# Nanobody contacts on a tail fibers protein

This site on the tail fibers protein posed a mixed chemical problem. An exposed strand offered backbone groups for hydrogen bonding, a tryptophan and a proline offered nonpolar surface, and acidic and basic side chains lay close by. A nanobody had to cover the nonpolar parts without leaving polar groups buried and unpaired.

Target sequence: MSLNLTQLGYRKLHSHVATVLHSGTHQIVFQKKNGDIRVIQGTLDPGVLAQKLGDAFDETSVRVIDESVKTSLPVYDVELNDWRSFSLDNVIGIDGININTLLKHAQINLEEE

Starting nanobody: DVQLVESGGGLVQAGGSLRVSCAASGRTFSINAMGWFRQAPGKEREFVAAILWSVGVTYYADSVKGRFTISRDSAKNTVYLQMNSLKPEDTAVYYCAAAETIDGRGYFRVSEFDYWGQGTQVTVSS

Co-folded model of the target and the binder:
Amino acid sequence: MSLNLTQLGYRKLHSHVATVLHSGTHQIVFQKKNGDIRVIQGTLDPGVLAQKLGDAFDETSVRVIDESVKTSLPVYDVELNDWRSFSLDNVIGIDGININTLLKHAQINLEEE
Amino acid sequence: DVQLVESGGGLVQAGGSLRVSCAASGRTFSINAMGWFRQAPGKEREFVAAILWSVGVTYYADSVKGRFTISRDSAKNTVYLQMNSLKPEDTAVYYCAAAETIDGRGYFRVSEFDYWGQGTQVTVSS
């Protein structure tokens, strides 16, 4: 389901989710375009990434948040041992916290546009 | 909608270098990956390189590793492919591609990319 957020709303959600993923590994549940539900163990934690990827990993690349608003995030899938990305519009939950609660944690009012 | 425009193609002698560029415009905030594919006459379009936009992680086809470098300029919404030590077998139309999401190793599959440029010809003479 598309969230239909403002640019600011997507920026806030993106920033909040990225911040969560930068600390540890998390269960992320999202719906793919074809309707299938994907469950991954994903991370953006520089410490985890350095351990998994070795010296080739550039920690500063993971911390760079693009100034432009993004509706999706890359994430390292620790079970696949490779990168995925998911759309913020398709997130079902993270660590059992559903999308509506994530929006509240990101201080997003769905009625603002 | 996202529009992709390639530039920088041309004719170059074997062993030479060439840099191609791809500028993205439109709803660029929806893009999480950009990359390059190429297609030689009579062949299928094949993966060359990709970069994950926010994190800058890069991937390369084995045939180009060590010779090609993908990079980005986030301020210009532009990706570059620096091609060094060019060989006649690198001759192809090079296509810029962008994806809103990538599932697993989808960077290597045409079907995972949502937007495509018109292509730029690269010809390597022996």

All structures here, and every gain or loss in binding, were computational estimates rather than measurements. Residues are numbered sequentially along each chain, not by an antibody scheme, and belong to the nanobody unless marked as the target's. Each mutant was made from and compared with the parent, the best design up to that point.

## CDR3 and its neighbours around target S85

The CDR3 edits I102->Q and R105->H together ranked lower than the starting design. In the parent, I102 made a main-chain hydrogen bond with target S85, and R105 formed a salt bridge with target D82. The mutant could not be placed reliably. Histidine is shorter than arginine and mostly uncharged, so it may have lost the salt bridge, but neither edit was tested alone.

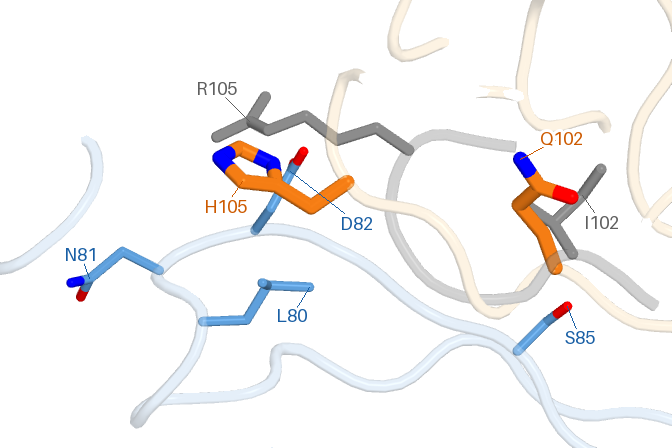
I102->Q and R105->H near target D82 and S85, with old side chains in gray, new ones in orange and target residues in blue. Dashes in these pictures mark polar contacts in a single prediction; the text counts only contacts that most of the models share.

Computed binding went down when N32->L in CDR1 was combined with I102->V and V110->P in CDR3. Both N32 and I102 had hydrogen-bonded to target S85, while V110 had no lasting contact. Leucine cannot make asparagine's side-chain hydrogen bonds, and proline may have reshaped CDR3. Without a dependable model of the complex, the cause stayed open.

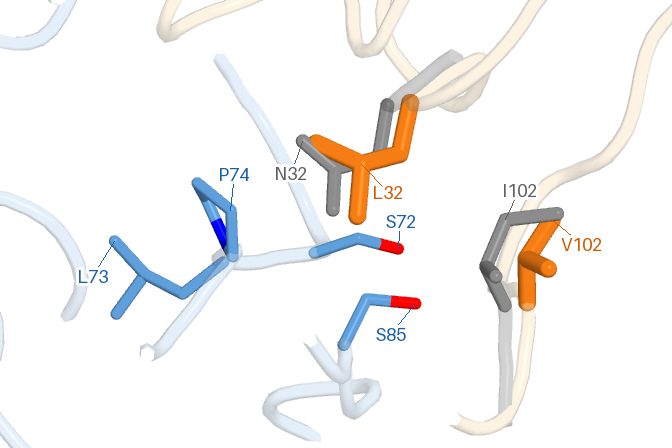
N32->L and I102->V beside target S72, P74 and S85.

For T101->F alone, the predicted effect was negative. This CDR3 threonine had rested against target F86 and S87, and the mutant had no well-defined binding position. A nearby aromatic residue does not guarantee room for another, and the phenyl ring may have been too bulky here.

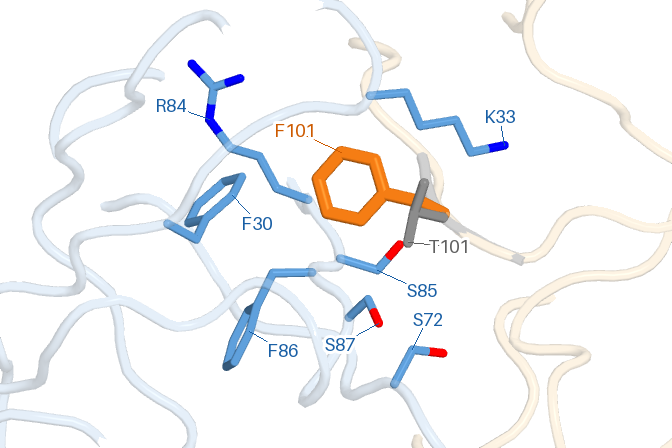
T101->F laid onto the parent's pose, near target K33, S85, F86 and S87.

A mutant carrying W53->Y in CDR2 with T101->R and Y107->W in CDR3 was expected to be a weaker binder. W53 had only grazed target D66 and K70, as Y107 had target D82. The new contacts were uncertain. Arginine put a long, positive side chain where threonine had met target F86 and S87, near target K32 and K33, so crowding or repulsion was plausible, although the other edits could have contributed.

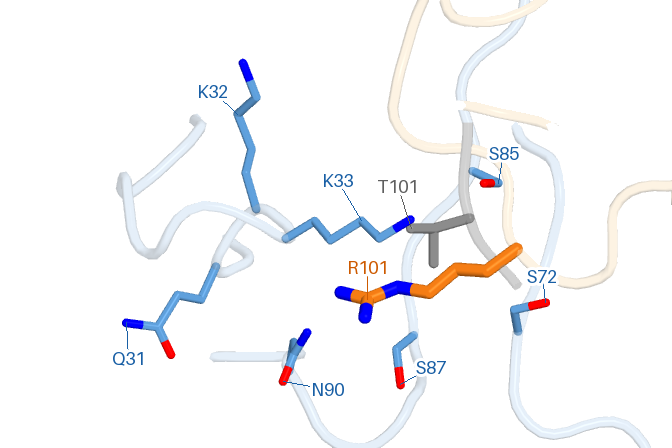
T101->R among target K32, K33, S85 and S87.

## The flanks at target V69 and K33

With F29->Y in CDR1, computed binding went up, and this mutant became the parent. Phenylalanine had lain against target T71, whereas tyrosine lay against target V69 in the adjoining loop. The edit kept the aromatic ring and added a hydroxyl, which may have suited a partly exposed rim, though no new hydrogen bond from that hydroxyl appeared.

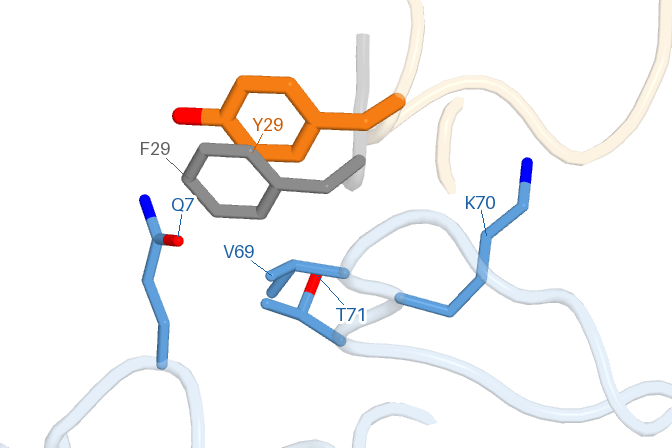
F29->Y beside target V69, K70 and T71.

T101->L with G104->Q, both in CDR3, ranked far lower. In this parent, T101 had a backbone hydrogen bond to target K33 and touched target S85 and F86, while G104 lightly brushed target L80, W83 and R84. No trustworthy pose emerged. Both edits added bulk near the target strand, and replacing glycine also restricts the backbone, so either could have disturbed the loop's fit.

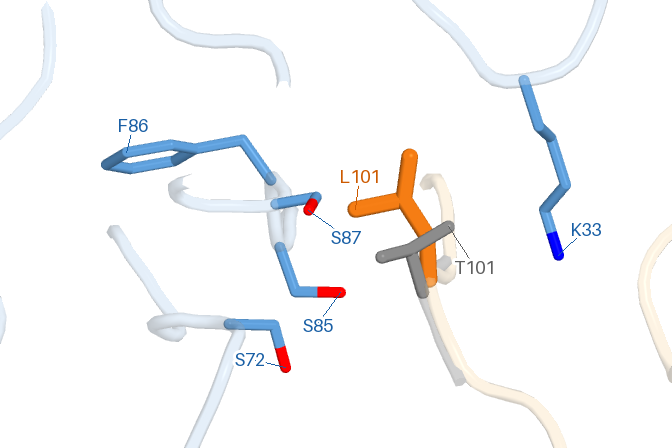
T101->L laid onto the parent's pose, with target K33, S85, F86 and S87.

## The surface around target P74 and W83

The CDR2 pair S54->Q and V55->P had a positive predicted effect, and both edits were carried forward. S54 had scarcely reached target S61 and P74. The longer glutamine lay against both and hydrogen-bonded to the backbone of target S61 and R63. V55 had made a backbone hydrogen bond to target S61 and contacted target V62, P74 and W83. Proline gave up that bond and sat against target S61 and W83. Extra reach or a stiffer loop might have explained the gain, but the two were not separated.

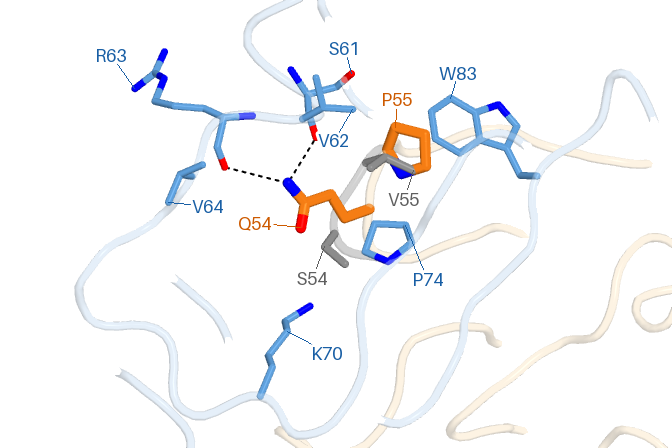
S54->Q and V55->P with target S61, V62, R63, P74 and W83.

On its own, N32->L sent computed binding sharply down. In this parent the CDR1 asparagine made only glancing contact with target K70, S72 and S85, and the mutant could not be positioned with confidence. Such light contacts did not explain so large a loss.

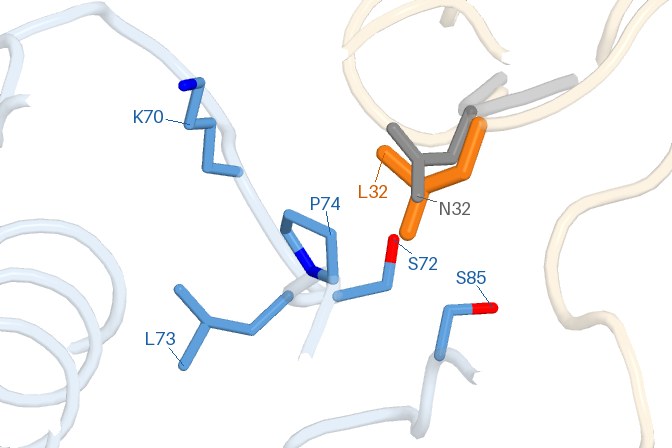
N32->L near target K70, S72, P74 and S85.

L52->I in CDR2 together with G106->V in CDR3 was expected to give a much weaker binder. L52 had leaned on target W83, G106 had no consistent partner, and the mutant's contacts were unresolved. Either edit might have changed the shape of its loop, since both introduced a side chain branched next to the backbone.

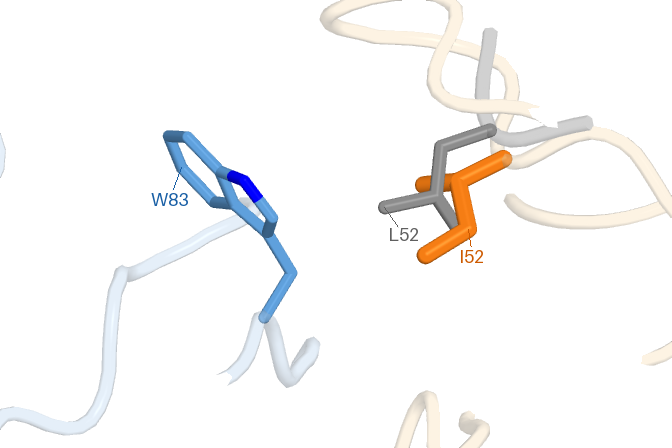
L52->I next to target W83.

Pairing L52->I with Y59->F, also in CDR2, had a strongly negative predicted effect. Y59 had touched and hydrogen-bonded to target D82, next to where L52 met target W83. Phenylalanine lacks the tyrosine hydroxyl, but no reliable complex was obtained, and the loss could not be assigned to that missing group.

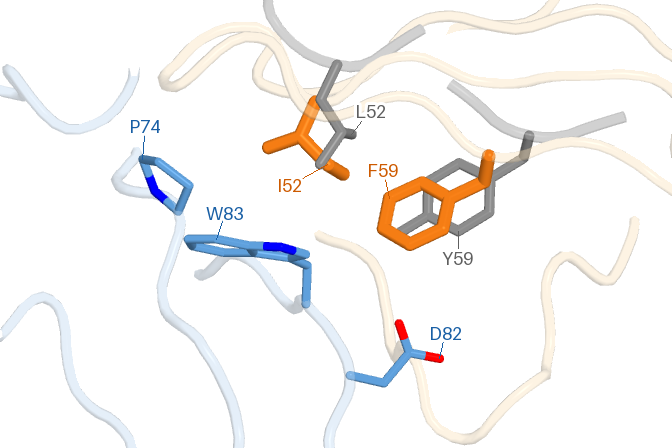
L52->I and Y59->F with target P74, D82 and W83.

L52->I by itself ranked far lower. Where leucine had contacted target W83, isoleucine left the binding position unsettled. This edit was therefore enough to account for the two preceding losses, though their other edits were not shown to be harmless. The two side chains are isomers, which suggested that this parent was sensitive to shape at position 52.

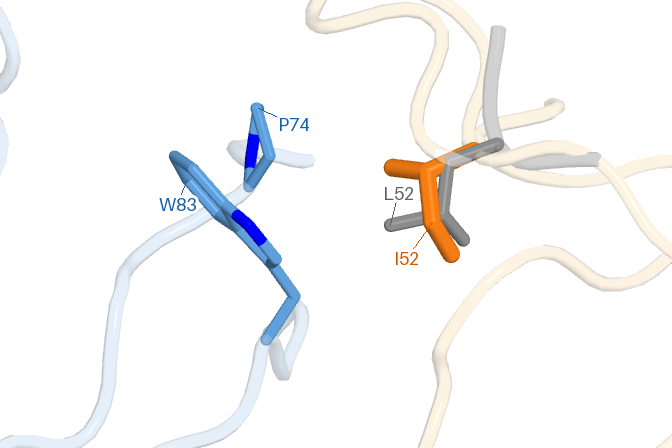
L52->I beside target P74 and W83.

## The periphery of CDR3

Computed binding went down with Y107->E. The tyrosine had barely met target D82, and the glutamate found no regular partner. Backbone hydrogen bonds appeared elsewhere, from I31 to target K70 and from R105 to target D82, without offsetting the loss. An added negative charge or poorer support for CDR3 might have been responsible, but the contacts gave no clear answer.

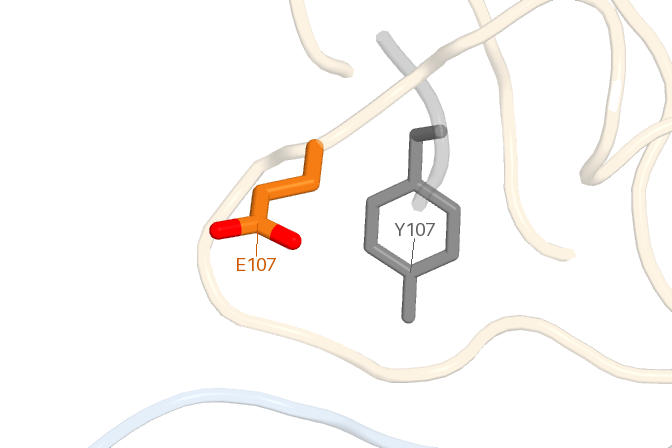
Y107->E with the parent laid onto the mutant's pose and no target residue close enough to draw.

## The loops facing target S72 and W83

The combination of N32->L in CDR1 with L52->I and G56->V in CDR2 ranked far higher and became the parent. The nanobody shifted on the target. L32 now rested on target S72, which asparagine had only brushed, and I52 kept the contact with target W83. G56 had lacked a steady contact, but V56 paired its backbone with that of target D58, made a backbone hydrogen bond to target S61 and lay against both.

The neighbouring contacts changed too. P55 gained target L44 and F57 while leaving target S61, and V57 gained target L53. Q54 lost its contact with target P74 and its bond to target R63. CDR2 thus covered more of the target's nonpolar surface.

N32->L and L52->I had each been strongly unfavourable alone in the same parent. One reading is that V56 encouraged a pose in which they fitted. However, G56->V was never tested alone, nor the other two as a pair, so the predicted gain belonged to the combination.

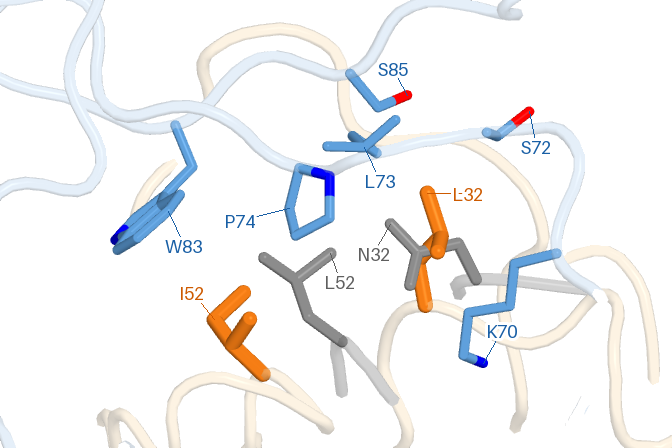
N32->L and L52->I with target S72, P74, W83 and S85.

The adjacent CDR3 edits E100->Q, T101->V and I102->V drove computed binding far down. E100 had only skimmed target S85, and T101 target K33 and S85. I102 was more engaged, lying along target W83, R84 and S85 and pairing with the backbone of the last. The mutant had no convincing pose. The shorter valine may have loosened that packing, although the lost charge and hydroxyl could also have mattered.

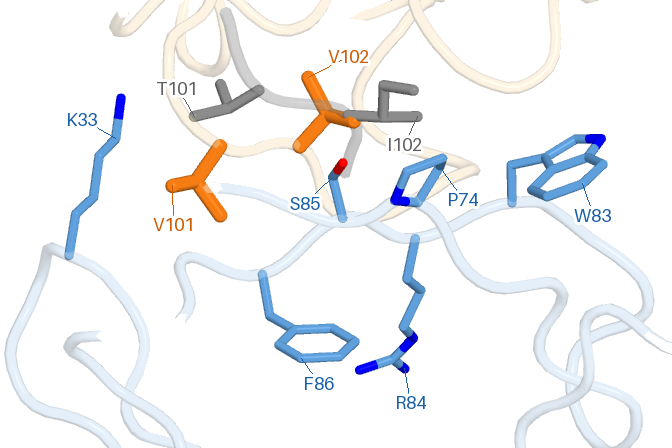
T101->V and I102->V near target K33, W83, R84 and S85.

For I52->E with Y59->F, the predicted effect was strongly negative. Both CDR2 residues had pressed against target W83, and Y59 also hydrogen-bonded to it. The new side chains could not be located reliably. Burying a carboxylate against the indole face would probably be costly, as would losing the tyrosine hydroxyl, but their shares were unknown.

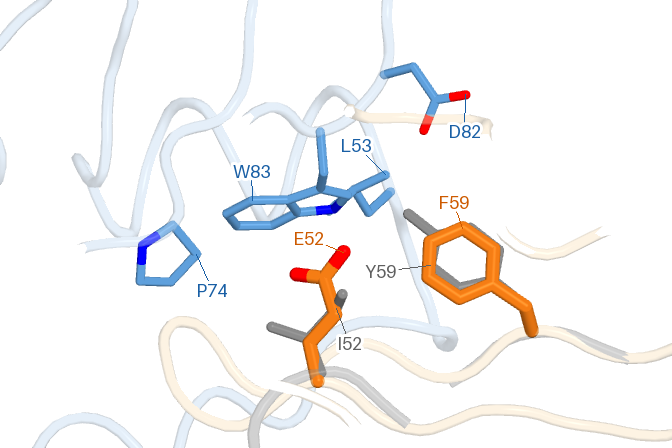
I52->E and Y59->F laid onto the parent's pose, with target L53, P74, D82 and W83.

The mutant with I52->N and Y59->D in CDR2 and D103->Y in CDR3 was expected to be a far weaker binder. It put small polar groups in place of two side chains covering target W83, and removed the charge that formed salt bridges with target R38 and R84. No clear binding arrangement remained, which was consistent with damage to either patch or both.

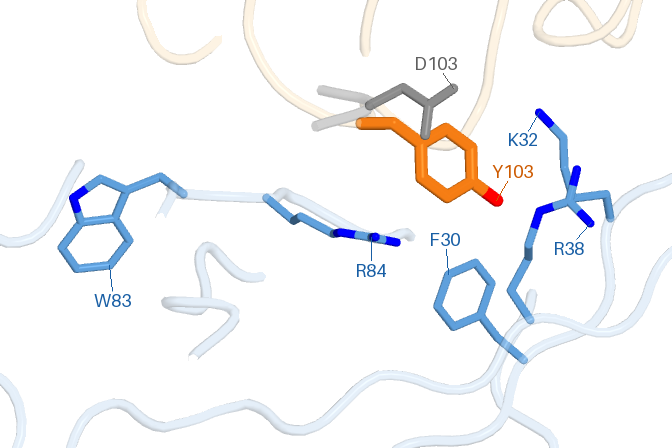
D103->Y among target K32, R38, W83 and R84.

L32->F in CDR1 ranked far lower. Leucine had sat on target S72, whereas the ring reached target P74, R84 and S85. D103 gained a salt bridge with target K32, but I102 lost its packing against target R84 and S85, and Y29 lost a backbone hydrogen bond to target K70. The larger side chain seemed to compete with I102 for the same surface, making its own contacts at a neighbour's expense.

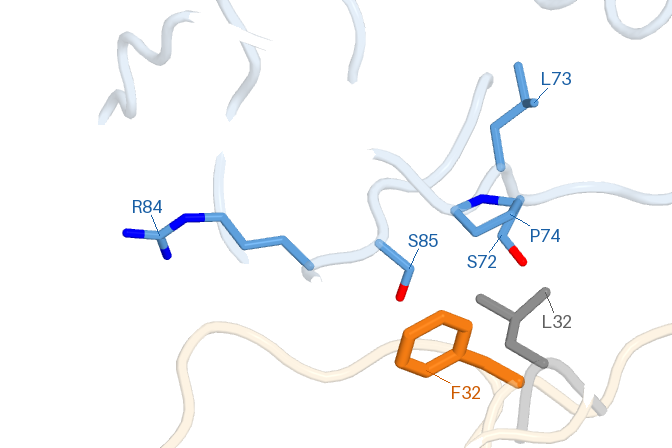
L32->F beside target S72, P74, R84 and S85.

## The whole interface

The best design carried F29->Y, N32->L, L52->I, S54->Q, V55->P and G56->V, with CDR3 unchanged. It was expected to be a much stronger binder than the starting nanobody, and its interface was modelled with confidence.

Final sequence: DVQLVESGGGLVQAGGSLRVSCAASGRTYSILAMGWFRQAPGKEREFVAAIIWQPVVTYYADSVKGRFTISRDSAKNTVYLQMNSLKPEDTAVYYCAAAETIDGRGYFRVSEFDYWGQGTQVTVSS

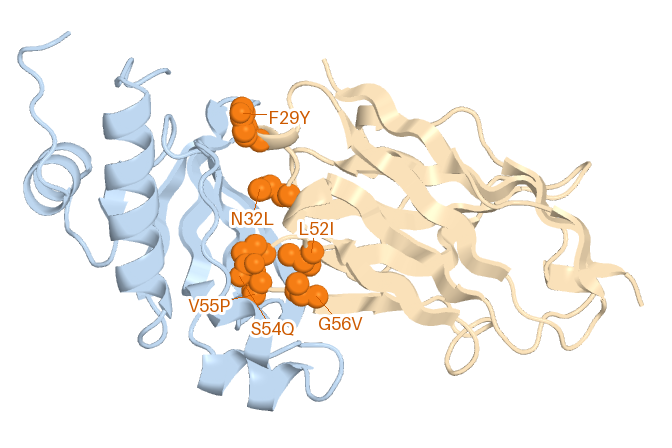
The final complex, with the target in pale blue, the nanobody in pale orange and the side chains that differ from the start as orange spheres.

The predictions favored backbone pairing in two places: I102 and G104 with target S85 and W83, and V56 and T58 with target D58 and A56. They also favored nonpolar cover for target W83 from I52, P55, V57 and I102, joined by a hydrogen-bonding tyrosine at 59, with P55 and V57 extending that cover to target L44, L53 and F57. Around this core, the preferred design had an acidic residue at 103 for target R38 and R84, glutamine at 54 for the backbone of target S61, tyrosine at 29 and leucine at 32.

The predictions argued against phenylalanine at 32 or 101 and glutamate at 107. Mutants that made 52 polar, replaced Y59 or I102, or removed the charge at 103 also ranked lower, though always with other edits present. Leucine at 32 and isoleucine at 52 were favored only as a set with valine at 56, so the predictions supported keeping those three together.